A nanobody against a Celeribacter ester cyclase

The target is an ester cyclase from Celeribacter sp.: MTTAAALYQAFYDRVWVQGDIDAIDDYLTNDTASKGLLTDFSANAQDVKELVLAARAMLCEIACTVDVAVDADPWYWAHVTISGRHAKTMQPTDFTAQVMGRMEDGALVEVYNTVDLLSFFEKMGSLPENATALMLSGEQFD

The starting binder is a 114-residue nanobody: QVQLVETGGGLVQPGGSLRLSCTASGFTINELLETWYRQAPGKQRELVAVIVPIGDAENYTDSVRGRFTISRDNTKNMVYLQMNSLKPEDTAVYYCNVFGSKSWGQGTQVTVSS

Folding the sequences together gives this model.
């Protein structure tokens, strides 16, 4: 392992951009606890494979850029920008995520993610435009 | 507790087709990410296909892409796997599952043999 930037750029490129879900086994195990991809859910390697296939069913032309990264051995952190297009409408979208992972014996064993899913779902048309502002003003969505 | 029952397996010649069914109880199928897995003798269980609740988007592993189709019928609370152009290497027990479930059903045997 060289740096957080190299680690996460390679992971996102192989897995999310190229769709090589078997490459996940080079980074994660079935004992990995990856939190924050979905609310109240801890994902292992197999769960991440399912999520990658699901995400790539909804998005095409996916690209990922590591914007900034920090090494704090055994922890590695990155802020990433993800872009793509709605698979059916081709509408462009982008959103950001942060990932912080602990390396042990060559694998990420504990990972914390923060994904801007609200921005993603607004741009994909699953939520109304300005959903966050509406909720802060007291609106509720049925 | 989610209960999933797989049916529709059988013996088929190479190039043949089968349609597997997954019946769910205890949960509404259209609210969860549904999956198909398979396990050949002596091999690890492997992911085959996923279907997403939003918009019924689907995806496949490369070994089955273009040959298998996952689909969902919300009125019957069922998920299907249509398998075409079957090959001997598709021989396995097939399981359906939902995201986050650690429980597996009995599966349904698919055997592709000349």

All the structures and binding outcomes here are computational predictions, not measured results. We number each chain sequentially, with no antibody scheme.

The site centers on a helical stretch of the target, where the charged Asp47, Lys49 and Glu50 sit beside the nonpolar Leu51, Leu53, Ala54 and Ala57. Its Leu38 and Phe41 lie in a neighboring loop. The nanobody meets this surface with all three CDRs and with its framework residues Tyr37 and Leu47. We compare each mutant with the incumbent, the best design so far.

Mutant 1. T35P+V50Y+A57I ranks worse than the start. In CDR1, Pro35 keeps little of threonine's contact with target Glu50. In CDR2, the larger Tyr50 and Ile57 still meet target Leu53 and Ala57, respectively. The pose shifts, and although binder Asn97 gains a hydrogen bond to Glu50, binder Tyr37 stops packing against target Gln46 and Glu50. The added bulk may be unseating the framework.

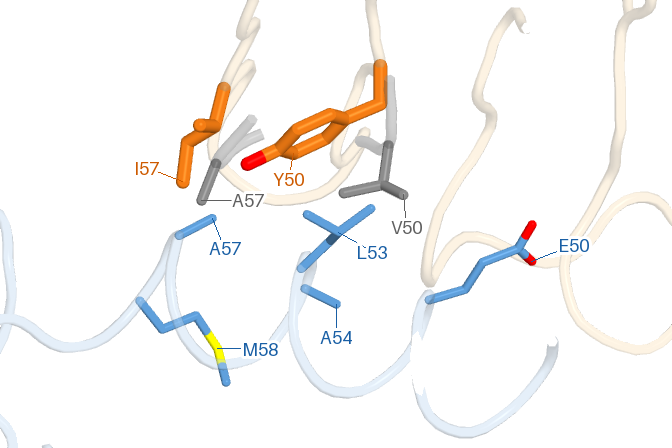
V50Y and A57I near target Glu50, Leu53 and Ala57, with old side chains gray, new ones orange and target residues blue. The close-ups each come from a single predicted structure, whose polar contacts are dashed; the text counts only contacts that most of the models share.

Mutant 2. With I54V+N59D+F99L, predicted affinity falls sharply, and no reliable pose emerges. Binder Ile54 in CDR2 has no steady contact to lose, but Asn59 in the same loop hydrogen-bonds to the backbone of target Leu53, and aspartate lacks its donor group. Phe99 in CDR3 lies against target Leu38, Phe41, Asp47, Glu50 and Leu51, a span leucine may not cover.

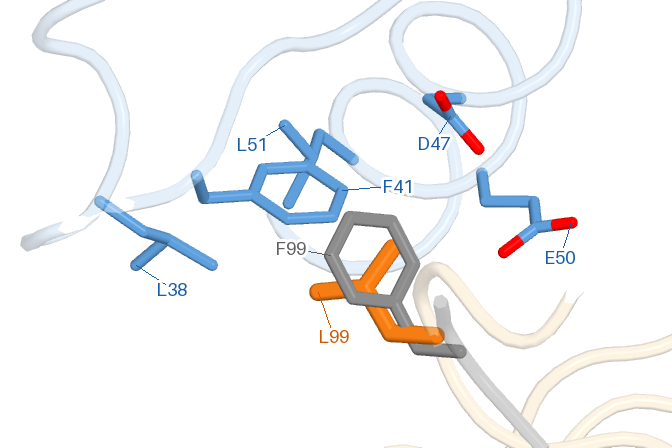
F99L beside target Leu38, Phe41 and Leu51.

Mutant 3. L33H+E58L is strongly disfavored by the calculation, which cannot place it with confidence. Leu33 in CDR1 normally rests on target Glu50 and Ala54, whereas Glu58 in CDR2 only grazes target Ala57. A polar ring replacing a nonpolar contact is the likelier culprit.

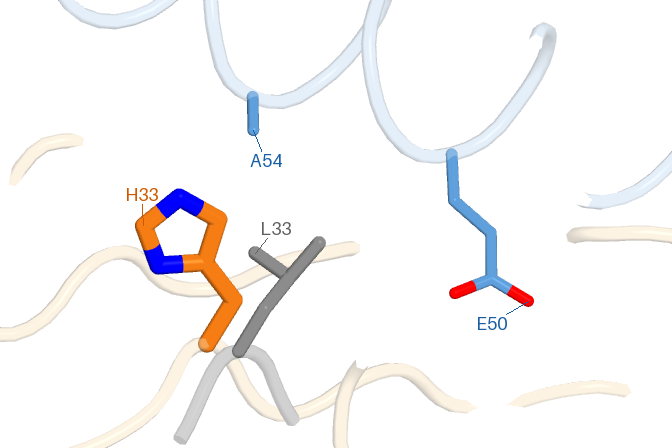
L33H beside target Glu50 and Ala54.

Mutant 4. L33F+F99L ranks far worse, with no dependable pose. Swapping ring and branched chain preserves hydrophobicity but reshapes two binder contacts around target Glu50. Greasiness alone seems insufficient.

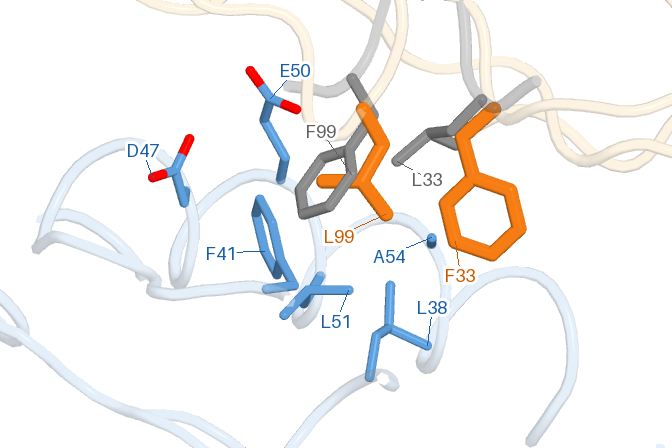
L33F and F99L around target Phe41, Glu50 and Ala54.

Mutant 5. L33V+I54T is a much poorer predicted binder, and its placement is uncertain. Binder position 54 has no lasting contact, so suspicion falls on Val33, which may be too short to reach target Glu50 and Ala54 as leucine does.

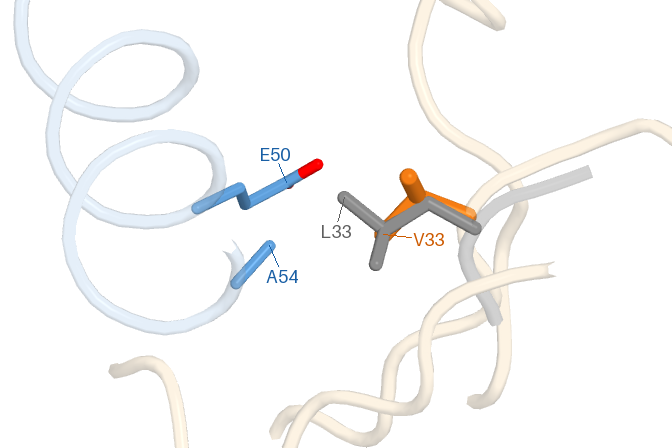
L33V near target Glu50 and Ala54.

Mutant 6. For L33M+V50P+G55E, predicted affinity drops steeply and no clear pose survives. Flexible methionine replaces binder Leu33, while proline may distort the strand holding Val50 against target Leu53. Glutamate replaces CDR2's Gly55, whose backbone hydrogen-bonds to target Lys88. We cannot divide the blame.

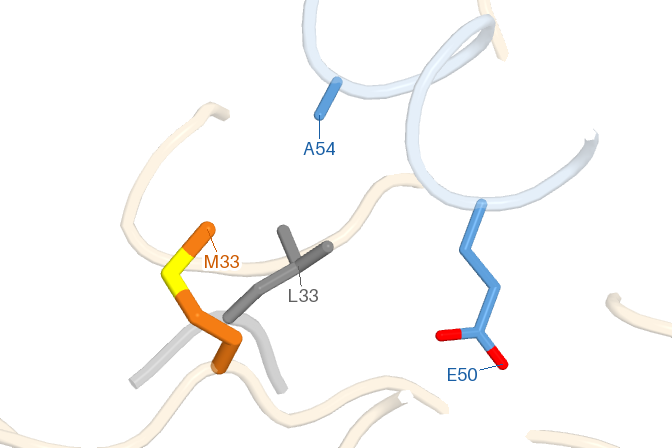
L33M near target Glu50 and Ala54, laid onto the earlier design's pose.

Mutant 7. I29P+K102R ranks better and becomes the incumbent. Position 29 in CDR1 makes no steady contact as either residue, though nearby Leu32 now reaches target Leu38. In CDR3, where Lys102 has no stable partner, Arg102 forms a salt bridge with target Asp47. Arginine's longer reach and broad charged group plausibly explain the gain, but proline may help by shaping its loop.

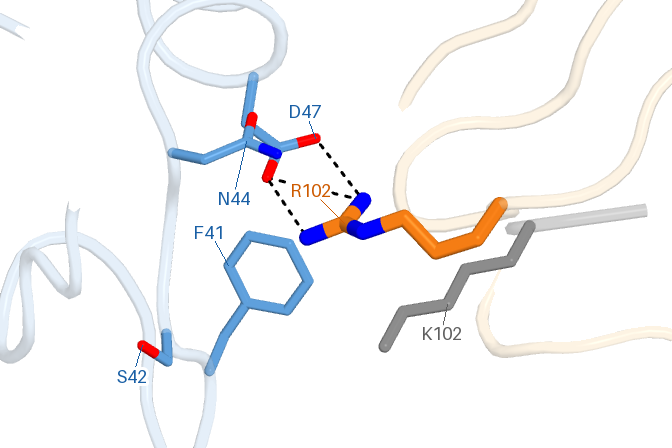
K102R near target Phe41, Asn44 and Asp47.

Mutant 8. L33F+G100N is a poorer predicted binder than the new incumbent. Phe33 keeps the contacts leucine now makes with target Glu50, Leu51 and Ala54, and Asn100 in CDR3 leans on target Phe41, which glycine only brushes. However, binder Thr35 loses Glu50, and binder Phe99 loses target Leu38, perhaps through crowding. Since Phe33 can hold a pose here, F99L may be the larger problem in mutant 4, although the backgrounds differ.

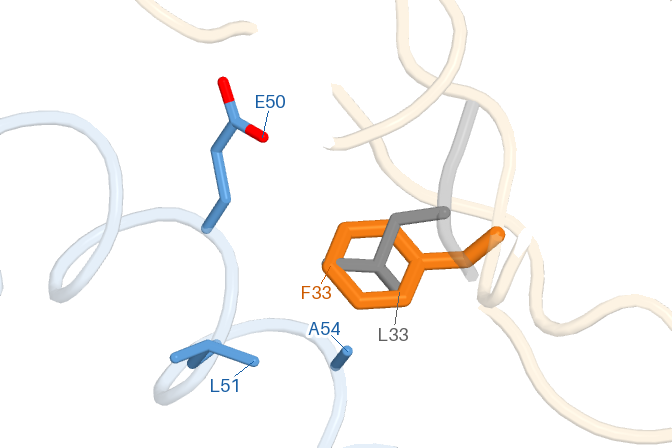
L33F beside target Glu50, Leu51 and Ala54.

Mutant 9. The calculation disfavors G100D+R102N. Binder Asp100 gains contact with target Phe41, but the short, neutral Asn102 gives up the salt bridge to target Asp47. Trading a positive charge for a negative one near this acidic patch probably costs more than the new contact repays.

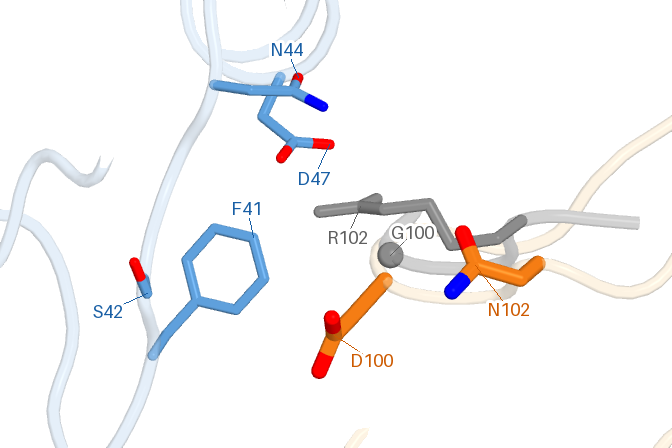
G100D and R102N near target Phe41 and Asp47.

Mutant 10. G55N+N59R ranks far worse and yields no trustworthy pose. Binder Gly55 by now only skims target Lys88, though its flexibility may matter to CDR2. Arg59 can donate hydrogen bonds, but may be too long to reproduce asparagine's bond to the target's Leu53 backbone.

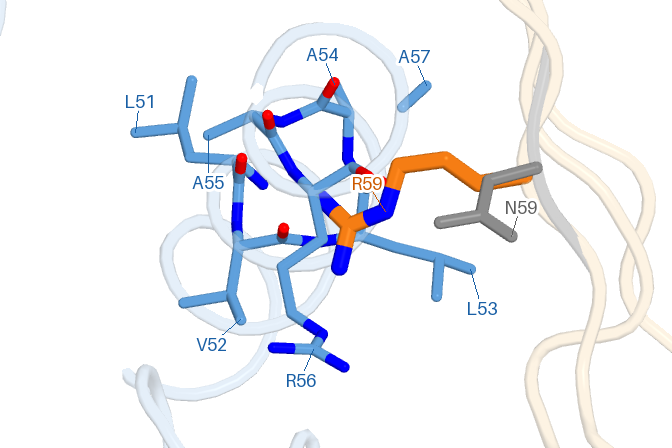
N59R near target Leu53, Arg56 and Ala57, laid onto the earlier design's pose.

Mutant 11. Predicted affinity plunges with V50W+F99Y+G100F, and the pose is unresolved. All three binder residues grow: Val50 over target Leu53 and Ala54, Phe99 within its largely nonpolar patch, and Gly100 beside target Phe41. Overpacking is a reasonable guess.

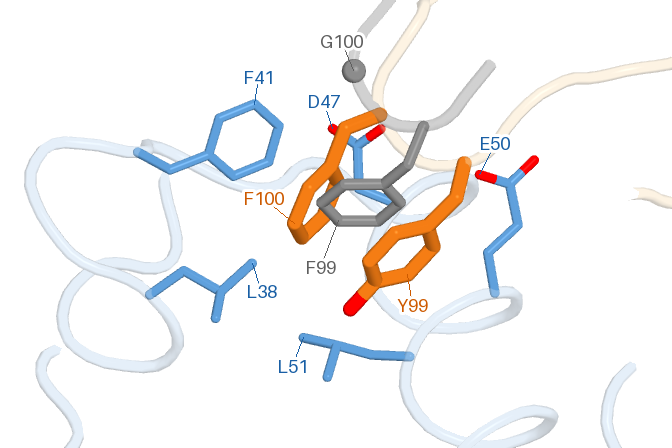
F99Y and G100F near target Leu38, Phe41 and Leu51.

Mutant 12. T35S+V50Y+N59D is a far poorer predicted binder. Its Ser35 hardly reaches target Glu50, Tyr50 keeps target Leu53 but loses Ala54, and Asp59 loses both the hydrogen bond and the packing with Leu53. Binder Tyr37 stops packing against target Gln46 and Glu50, as in mutant 1. Both mutants carry Tyr50 and replace Thr35, so either change could be displacing the framework.

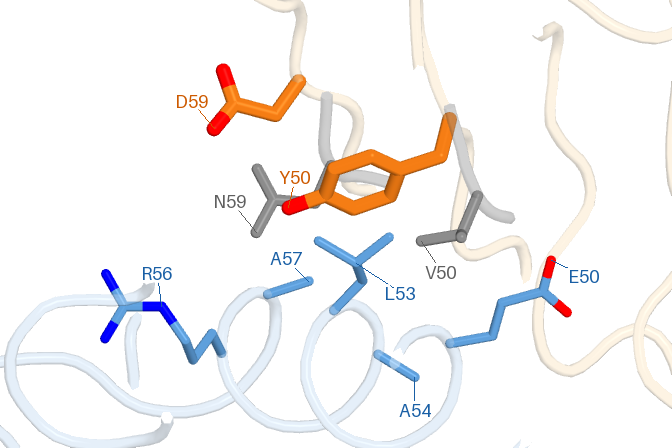
V50Y and N59D near target Leu53, Ala54 and Ala57.

Mutant 13. L33G+V52I+R102E is heavily disfavored, with no credible pose. Glycine removes the binder's Leu33 side chain, and isoleucine enlarges a CDR2 contact with target Ala54. Glu102 puts a negative charge where arginine pairs with target Asp47, so repulsion may compound the lost packing.

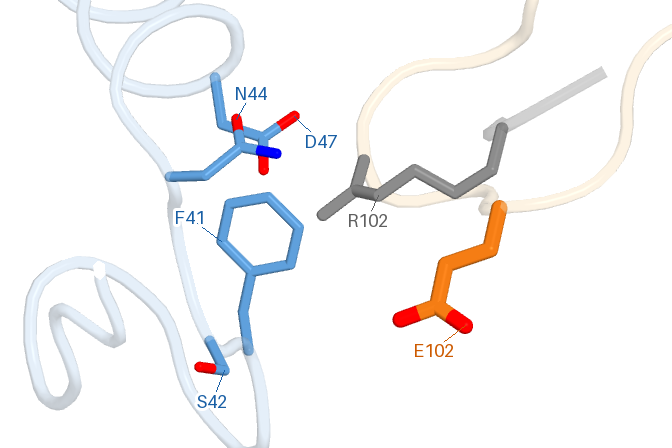
R102E near target Asn44 and Asp47.

Mutant 14. L33H+A57W+N59E ranks far worse and cannot be positioned reliably. Histidine again replaces binder Leu33, and a large tryptophan replaces the alanine facing target Ala57. Glu59, like aspartate, has no donor for the target's Leu53 backbone. Any of these could be responsible.

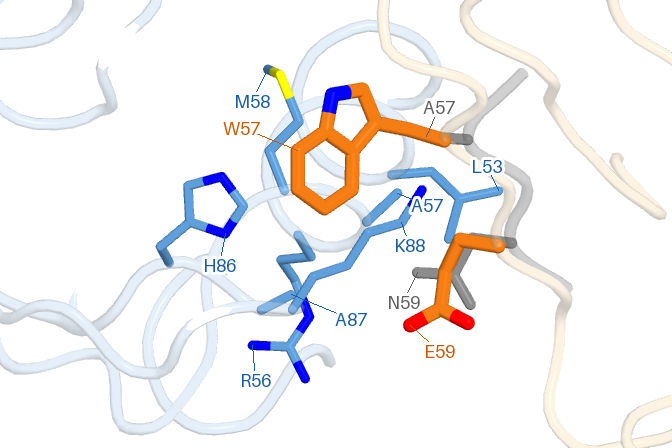
A57W and N59E near target Leu53, Ala57 and Lys88.

Mutant 15. With N30D+P53V+D56G, predicted affinity rises, and this mutant becomes the incumbent. Position 30 in CDR1 and positions 53 and 56 in CDR2 have no steady target contact before or after. Elsewhere, binder Leu47 picks up target Ile21, while binder Tyr37 loses its hydrogen bond to target Gln46. These contacts do not clearly explain the gain, which might come from altered loop shape.

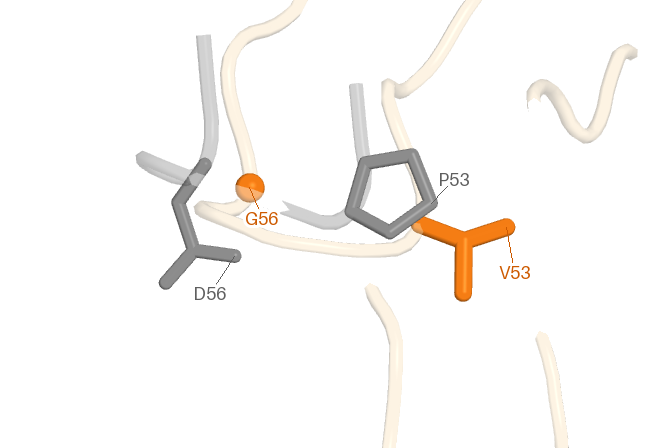
P53V and D56G, with no target residue close enough to draw.

The best design overall is mutant 15, carrying I29P+N30D+P53V+D56G+K102R. It ranks far better than the start, and its interface is predicted with confidence.

Its sequence is: QVQLVETGGGLVQPGGSLRLSCTASGFTPDELLETWYRQAPGKQRELVAVIVVIGGAENYTDSVRGRFTISRDNTKNMVYLQMNSLKPEDTAVYYCNVFGSRSWGQGTQVTVSS

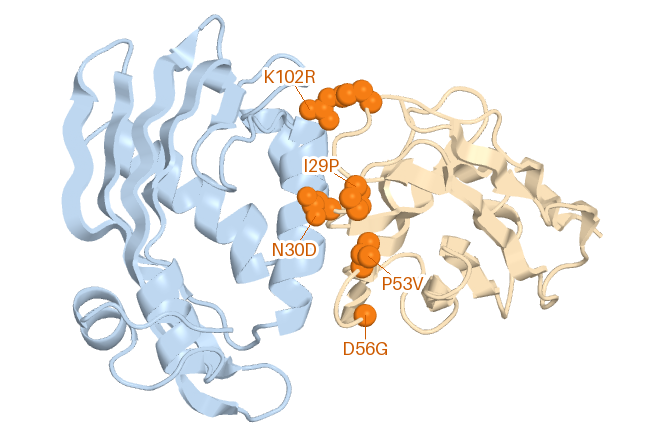
The final complex, with the target pale blue, the binder pale orange and side chains that differ from the start as orange spheres.

So what does this target want? The predictions favor a close-fitting nonpolar face: binder Leu33 over target Glu50, Leu51 and Ala54, Val50 over Leu53 and Ala54, and Phe99 reaching from the helix to Leu38 and Phe41. Binder Leu32 and Leu47 extend that face to target Leu38 and Ile21, and Thr35 sits against Glu50. They also favor three polar anchors on the binder: Tyr37 hydrogen-bonded to target Glu50, a short neutral donor, Asn59, for the Leu53 backbone, and a long cation, Arg102, for Asp47.

The calculation disfavors mutants that replace binder Leu33, Thr35, Asn59 or Phe99, add bulk at 50, 57 or 100, or remove the positive charge at 102. No substitution is tested alone, so these are inferences from combinations. Both predicted gains leave the central contact residues in place and change positions that previously had no steady contact with the target.